Researcher: The target is an archaeal VapC family toxin from a type II toxin-antitoxin system: MLLDTSAWIEFFIKSDKGAKVKDVLRRERCYTGIVTISEISNWAMKQNVPHEELIAIVTQATHVLPLNLSIARLAGGLNYKRKKVVKNWGMIDSMILATALTYSLNILTKDSHFGDLDNAEML

The starting binder is a nanobody, numbered sequentially along its chain: QVQLAESGGGLVQPGGSLRLSCSASGGNIIFFNTGWYRQAPGKQRELVASIDTFLDDTTNYADSVKGRFTISRDNVEKRVYLEMNNLKPEDTAVYYCNAGLRRTEYWGQGTQVTVSS

Modeller: Every structure here, and every gain, loss or tie in binding, is computed rather than measured.

Researcher: How does binding shift, if at all, with the binder mutations Phe54 to Leu, Asp56 to Glu and Leu101 to Ile? In CDR2, Phe54 rests against target Phe11, Phe12, Leu54 and Ile57 and hydrogen-bonds through its backbone to target Lys22, while Asp56 has no steady partner. Leu101, in CDR3, touches target Glu53 and Ile57.

Modeller: Predicted binding shifts downward, so the start remains the running best. No reliable pose emerges to show which mutation is responsible.

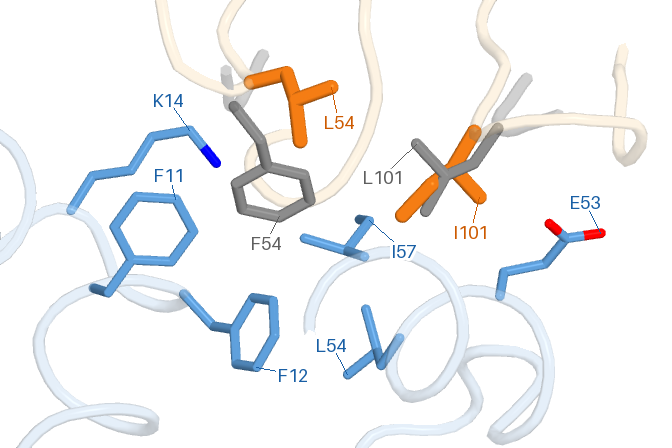
Phe54 to Leu and Leu101 to Ile, with old side chains gray, new ones orange and target residues, including Phe11, Phe12 and Ile57, blue. Each close-up shows one of several predicted models, with close polar atoms joined by dashes; some don't hold up in repeat predictions, and the text doesn't count them.

Researcher: If we change Gly27 to Gln in CDR1, do we lose affinity? The glycine only grazes target Gln47 and Asn48.

Modeller: Yes, predicted affinity falls. The binder's placement is uncertain, but the loop may need glycine's small size or flexibility.

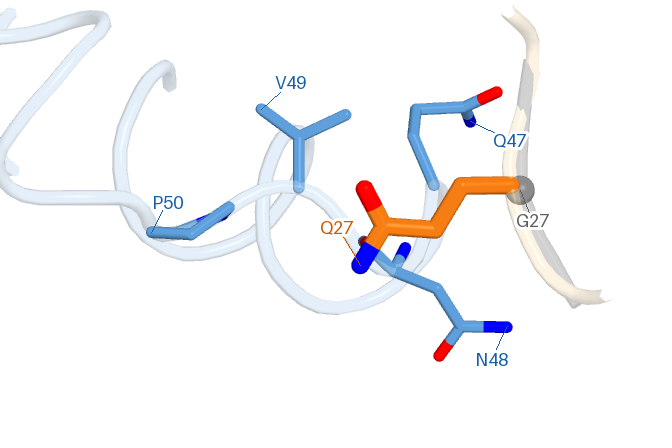
Gly27 to Gln beside target Gln47 and Asn48.

Researcher: Sort Leu101 to Ile alone, at the contact with target Glu53 and Ile57, into a bin: stronger binder, weaker binder or no change.

Modeller: Weaker binder, as modelled, with no dependable pose. Isoleucine branches nearer the backbone, which may fit less well in this setting.

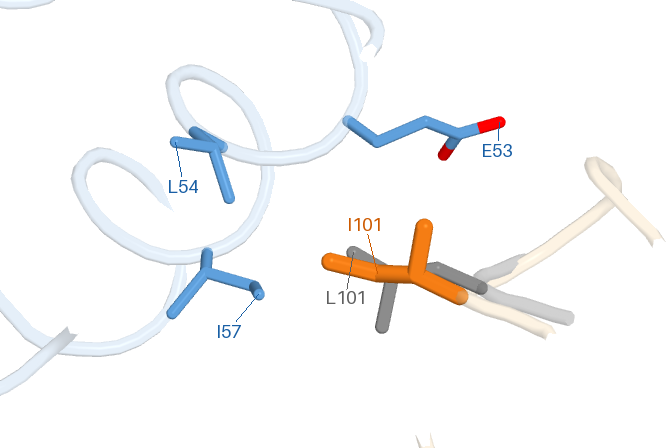
Leu101 to Ile near target Glu53, Leu54 and Ile57.

Researcher: Before I order Ile30 to Asn, Thr53 to Asp and Leu101 to Ile together, do they hurt binding? Ile30 in CDR1 touches target Ile13 and Lys14, Thr53 in CDR2 hydrogen-bonds to that lysine, and Leu101 meets target Glu53 and Ile57.

Modeller: No, they are predicted to help, and all three enter the running best. Asn30 hydrogen-bonds to the backbone of target Ile13, Asp53 forms a salt bridge with target Lys14 and a backbone bond to target Lys22, and Ile101 keeps leucine's partners. Binder Phe54 trades target Leu54 and Ile57 for Lys14. Since Ile101 alone fares worse, the new polar pairings probably supply the gain, though their shares can't be separated.

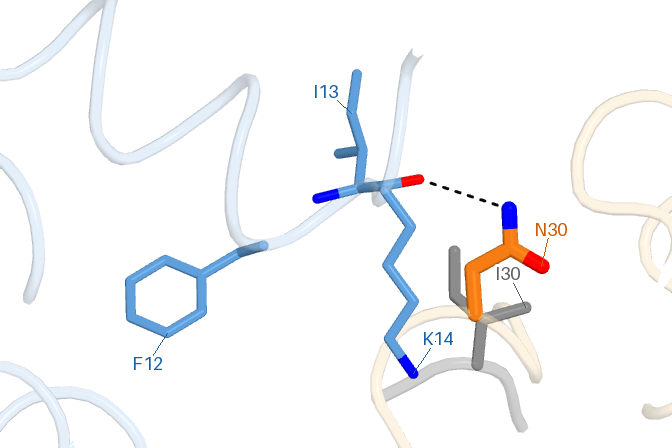
Ile30 to Asn beside target Phe12, Ile13 and Lys14.

Researcher: Does the binder become less sticky with Phe54 to Pro, Asp56 to Ser and Ile101 to Gln? Phe54 now lies against target Phe11, Phe12 and Lys14, Asp56 brushes target Arg26, and Ile101 touches target Glu53 and Ile57.

Modeller: Yes, far less sticky in the prediction, with no clear placement. Losing two hydrophobic side chains could contribute, as could proline's constraint on the backbone.

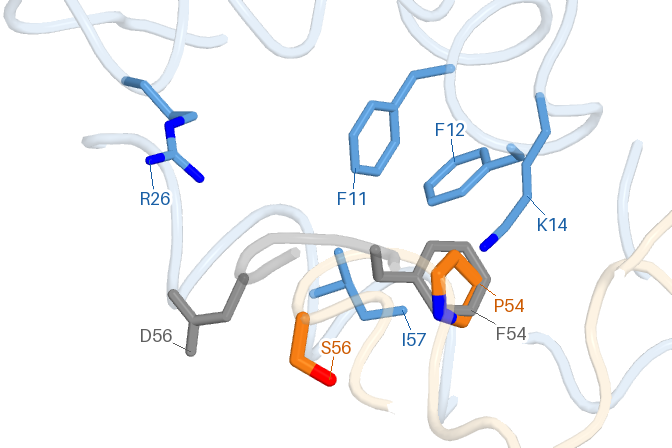
Phe54 to Pro and Asp56 to Ser near target Phe11, Phe12 and Arg26.

Researcher: Can you tell me how binding shifts with Asp56 to His, at that glancing contact with target Arg26?

Modeller: Predicted binding hardly shifts, and the running best keeps Asp56. Histidine also just brushes the arginine, suggesting that this side chain contributes little.

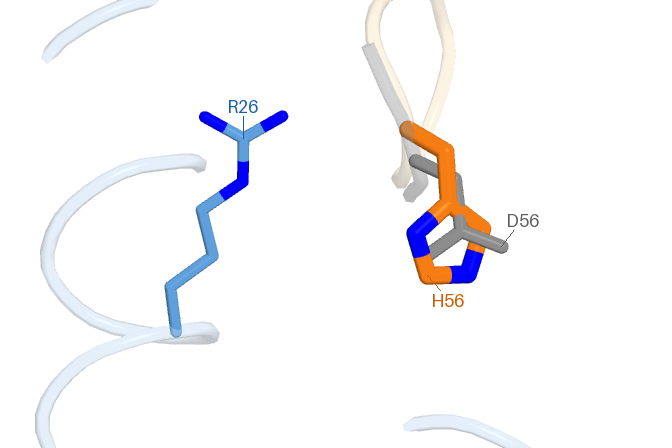
Asp56 to His beside target Arg26.

Researcher: Do we lose affinity with Asn30 to Phe, Asp53 to Trp and Arg103 to Tyr? Asn30 and Asp53 hold target Ile13, Lys14 and Lys22 between them, and the backbone of Arg103 in CDR3 bonds to target Glu53.

Modeller: Yes, computed affinity falls sharply. The pose is unresolved, but bulky rings at binder positions 30 and 53 would probably disrupt the hydrogen bond and salt bridge there.

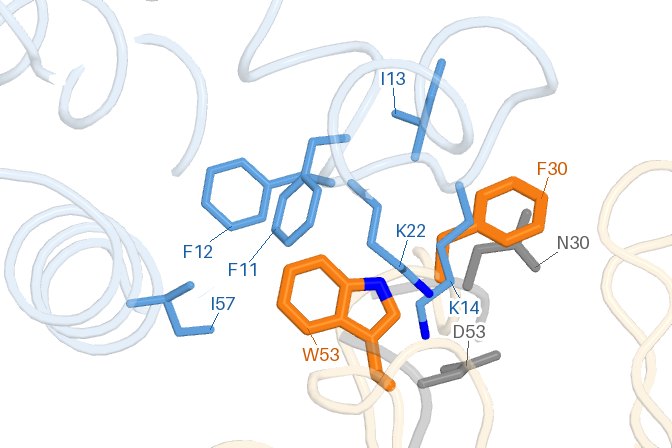
Asp53 to Trp and Asn30 to Phe, laid onto the earlier design's pose, near target Ile13, Lys14 and Lys22.

Researcher: Phe32 in CDR1 makes a backbone hydrogen bond to target Lys14. Is Phe32 to Trp stronger, weaker or unchanged?

Modeller: Weaker, by prediction. There is no trustworthy pose, and a backbone contact doesn't explain why the side chain matters.

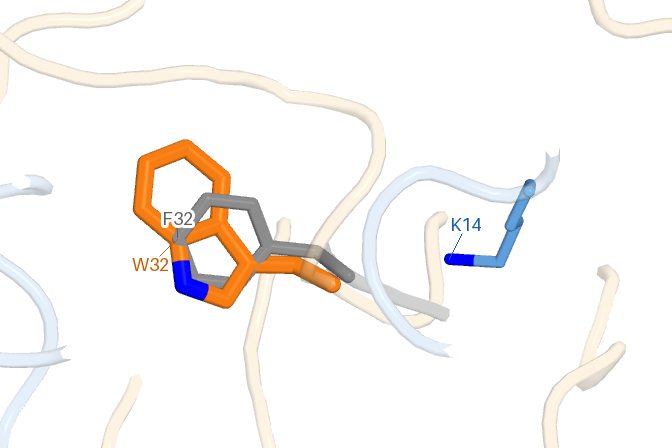
Phe32 to Trp with target Lys14.

Researcher: Before Phe32 to Tyr, Asn33 to Gln and Asp53 to Arg go on the order sheet, do they hurt? Phe32 and Asp53 both engage target Lys14, while Asn33 in CDR1 has no stable contact.

Modeller: Yes, modelled binding suffers badly, and no settled pose appears. Arginine puts a positive charge near target Lys14 and Lys22, a plausible cause that this design doesn't isolate.

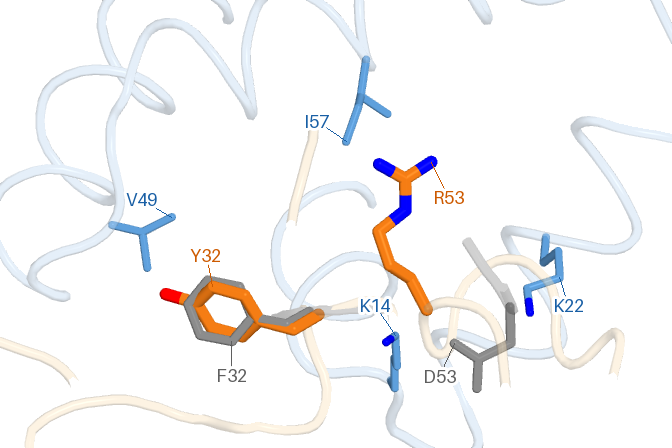
Asp53 to Arg and Phe32 to Tyr, overlaid on the earlier pose, with target Lys14, Lys22 and Val49.

Researcher: Is the binder less sticky with Leu55 to Glu? This CDR2 leucine nestles against target Phe11 and Ala61, and its backbone bonds to target Arg26.

Modeller: Yes, it is expected to be much less sticky. The new contacts are uncertain, but burying a charge against nonpolar residues is usually costly.

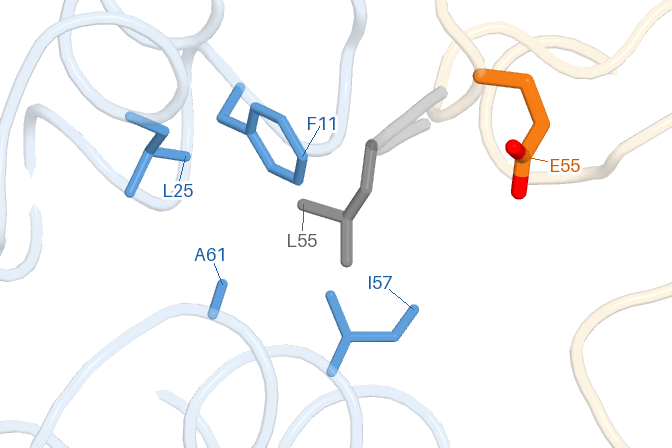
Leu55 to Glu, laid onto the earlier pose, near target Phe11, Leu25, Ile57 and Ala61.

Researcher: Which way does binding move with Asn33 to Ile, Asp53 to Gln and Thr104 to Leu? Asn33 lacks a steady partner, Asp53 pairs with target Lys14, and Thr104 in CDR3 touches target Pro50 and hydrogen-bonds to target Glu53.

Modeller: Steeply downward, in the prediction. No pose is reliable, but glutamine can't form the salt bridge and leucine lacks threonine's hydroxyl, so either loss could matter.

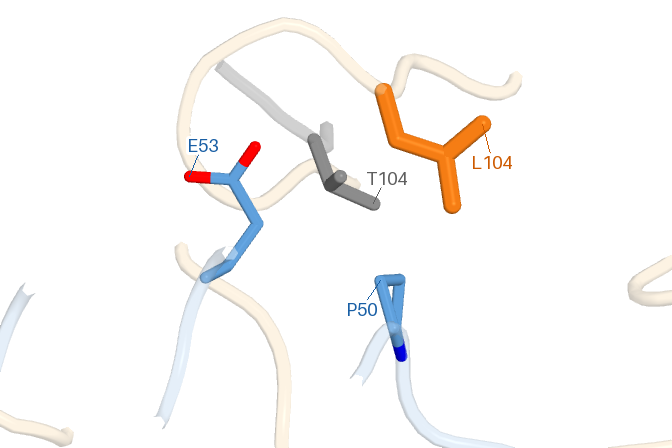
Thr104 to Leu beside target Pro50 and Glu53.

Researcher: If we change Phe54 to Gly, removing the ring that meets target Phe11, Phe12 and Lys14, do we lose affinity?

Modeller: Yes, predicted affinity falls. Gly54 makes only a backbone bond to target Lys22, and binder Phe32 loses its bond to target Lys14. Having no side chain may leave the loop too flexible.

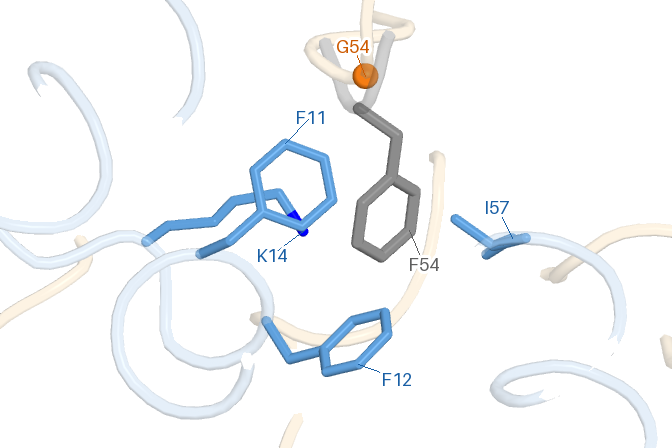
Phe54 to Gly near target Phe11, Phe12 and Lys14.

Researcher: Which bin takes Phe32 to Tyr, Asp53 to Tyr and Leu55 to Tyr together: stronger, weaker or no change? The first two residues engage target Lys14, and the leucine touches target Phe11 and Ala61.

Modeller: A much weaker binder, as computed, without a convincing pose. The acid is gone and the tyrosines may crowd the interface, but no single mutation can be blamed.

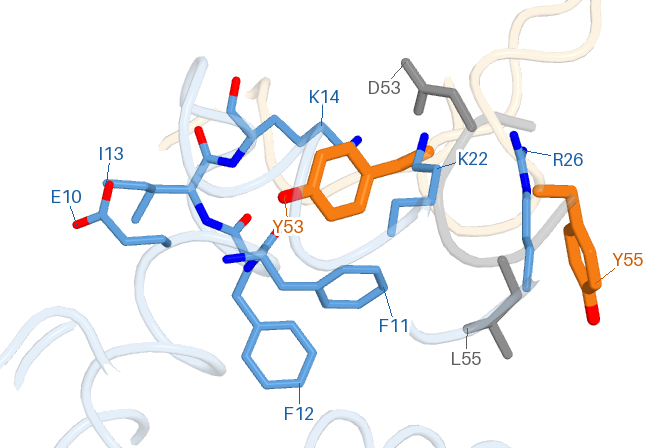
Asp53 to Tyr and Leu55 to Tyr, overlaid on the earlier pose, near target Phe11, Lys14, Lys22 and Arg26.

Researcher: Before I order Phe32 to Gln, where the backbone bonds to target Lys14, does it hurt binding?

Modeller: Yes, predicted binding suffers greatly, and the contacts are unclear. As tryptophan also loses ground, phenylalanine's particular size and nonpolar character may support the loop's shape.

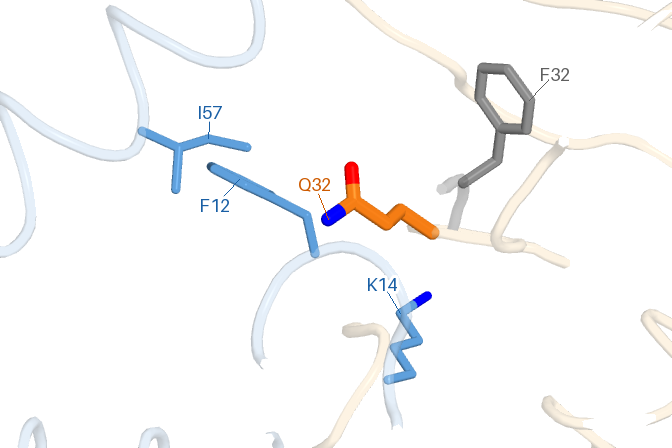
Phe32 to Gln, laid onto the earlier pose, with target Phe12, Lys14 and Ile57.

Researcher: Does Asp53 to Lys alone make the binder less sticky? The aspartate has its salt bridge to target Lys14 and its backbone bond to target Lys22.

Modeller: Yes, far less sticky as modelled. Although no firm pose results, repulsion from the target's lysines is a likely factor. Every design that replaces Asp53 fares far worse, which points to a need for its negative charge.

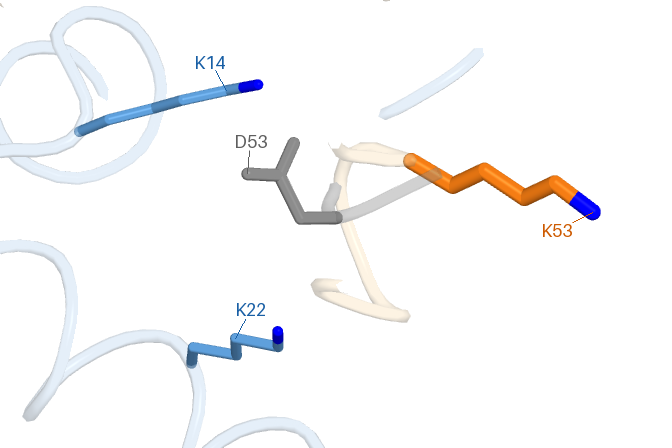
Asp53 to Lys near target Lys14 and Lys22.

Researcher: How does binding shift, if at all, with Phe31 to Leu? This CDR1 ring sits among target Phe12, Ile13, Trp43, Gln47 and Val49.

Modeller: Predicted binding shifts strongly upward, and Leu31 joins the running best. It touches the same residues, while binder Phe54 regains target Ile57 and binder Phe32 loses its bond to target Lys14. A smaller hydrophobic side chain may settle more comfortably here, though the contacts alone don't explain so large a gain.

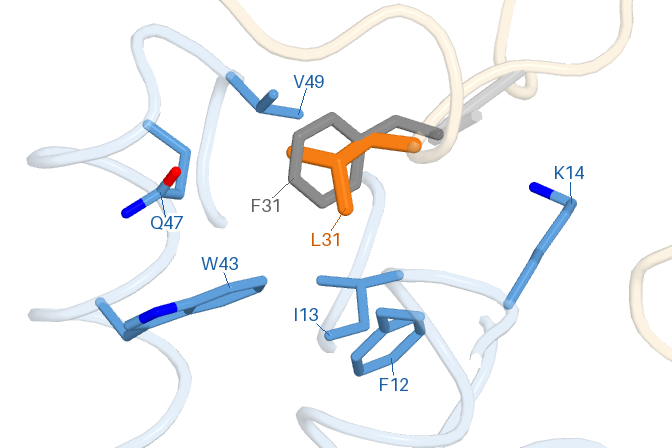
Phe31 to Leu among target Phe12, Ile13, Trp43, Gln47 and Val49.

Researcher: Do Gly26 to Ala, Phe54 to Ser and Asp57 to Glu cost affinity? The backbone of Gly26 in CDR1 bonds to target Asn48, Phe54 leans on target Phe11, Phe12, Lys14 and Ile57, and Asp57 in CDR2 forms salt bridges with target Lys22 and Arg26.

Modeller: Yes, expected affinity drops a long way, with no well-defined pose. A polar serine may suit that largely nonpolar patch poorly, but the added methyl or the longer acid could also interfere.

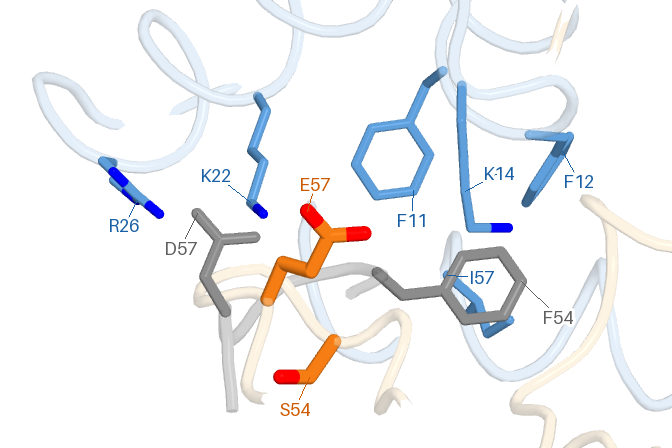
Phe54 to Ser and Asp57 to Glu near target Phe11, Phe12, Lys22 and Arg26.

Researcher: Sort Leu55 to Gly as stronger, weaker or no change. The leucine still touches target Phe11 and Ala61, with a backbone bond to target Arg26.

Modeller: Far weaker, by prediction. Gly55 makes a backbone bond to target Lys22, while binder Phe54 loses its own bond there and its contact with target Lys14. Taken with the glutamate and tyrosine designs, this suggests that position 55 needs a medium-sized hydrophobic side chain.

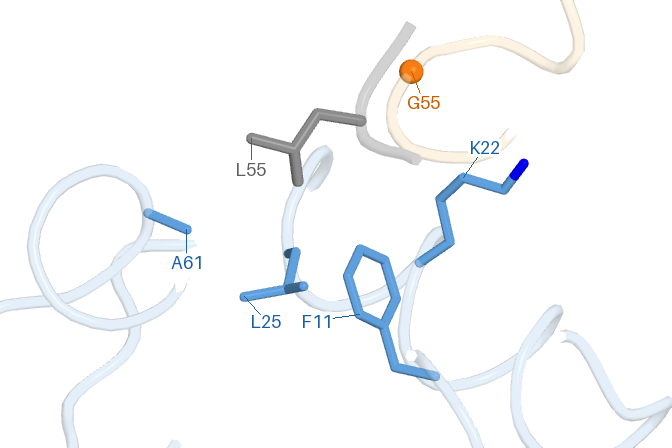
Leu55 to Gly near target Phe11, Lys22, Leu25 and Ala61.

Researcher: Before I put Phe54 to Leu on the order sheet, does it hurt binding? The ring contacts target Phe11, Phe12, Lys14 and Ile57, and the backbone bonds to target Lys22.

Modeller: No, it is predicted to help, and Leu54 enters the running best. It keeps only the backbone bond, but binder Leu55 and Arg102 now reach target Ile57, and binder Asp56 gains a backbone bond to target Lys22. Leu55 lets go of target Ala61, and Ile101 of target Ile57. Leucine may let its neighbours resettle while steadying the loop more than glycine does. Its earlier appearance comes on a different background with two other mutations, so that loss says little about leucine itself.

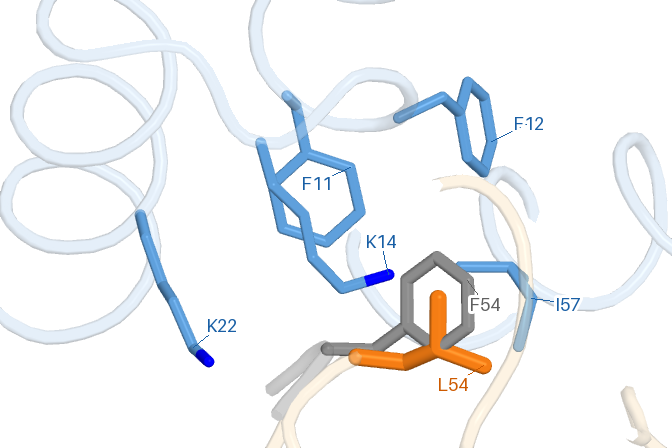
Phe54 to Leu near target Phe11, Phe12, Lys22 and Ile57.

Researcher: Which design is best overall?

Modeller: The one carrying Ile30 to Asn, Phe31 to Leu, Thr53 to Asp, Phe54 to Leu and Leu101 to Ile. It has a confidently modelled interface and is predicted to bind far better than the start: QVQLAESGGGLVQPGGSLRLSCSASGGNINLFNTGWYRQAPGKQRELVASIDDLLDDTTNYADSVKGRFTISRDNVEKRVYLEMNNLKPEDTAVYYCNAGIRRTEYWGQGTQVTVSS

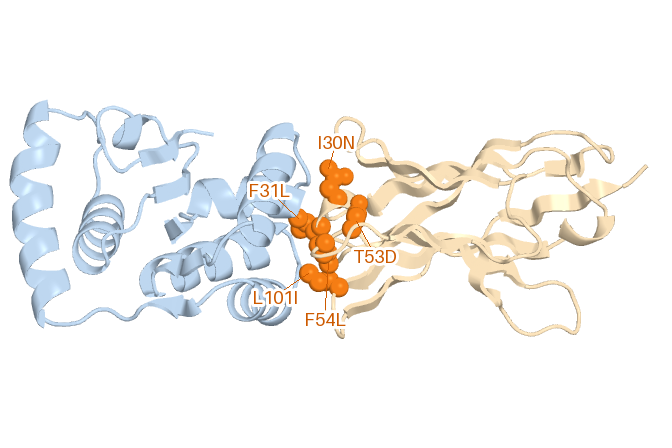
The whole final complex, with the target pale blue, the binder pale orange and side chains that differ from the start as orange spheres.

Researcher: What does this target want from a binder?

Modeller: The predictions favor acids facing its basic residues: binder Asp53 at target Lys14, and binder Asp57 at target Lys22 and Arg26. Nearby, a small polar Asn30 bonds to the backbone of target Ile13.

They also favor moderate hydrophobic bulk. Binder Leu31 fits against target Ile13, Trp43 and Gln47, and binder Leu55 against target Ile57 and Gln60. Leucine is preferred at binder position 54 too, while position 32 does best as phenylalanine, which ends up against target Val49. In CDR3, Arg102 and Thr104 offer a positive charge and a hydroxyl to target Glu53. Ile101 comes along with no evidence that it helps by itself, and binder position 56 tolerates histidine.

On the binder, the predictions argue against removing or reversing the charge at 53, putting an acid at 55, cutting 54 or 55 down to glycine, replacing Phe32 with tryptophan or glutamine, and enlarging Gly27 to glutamine.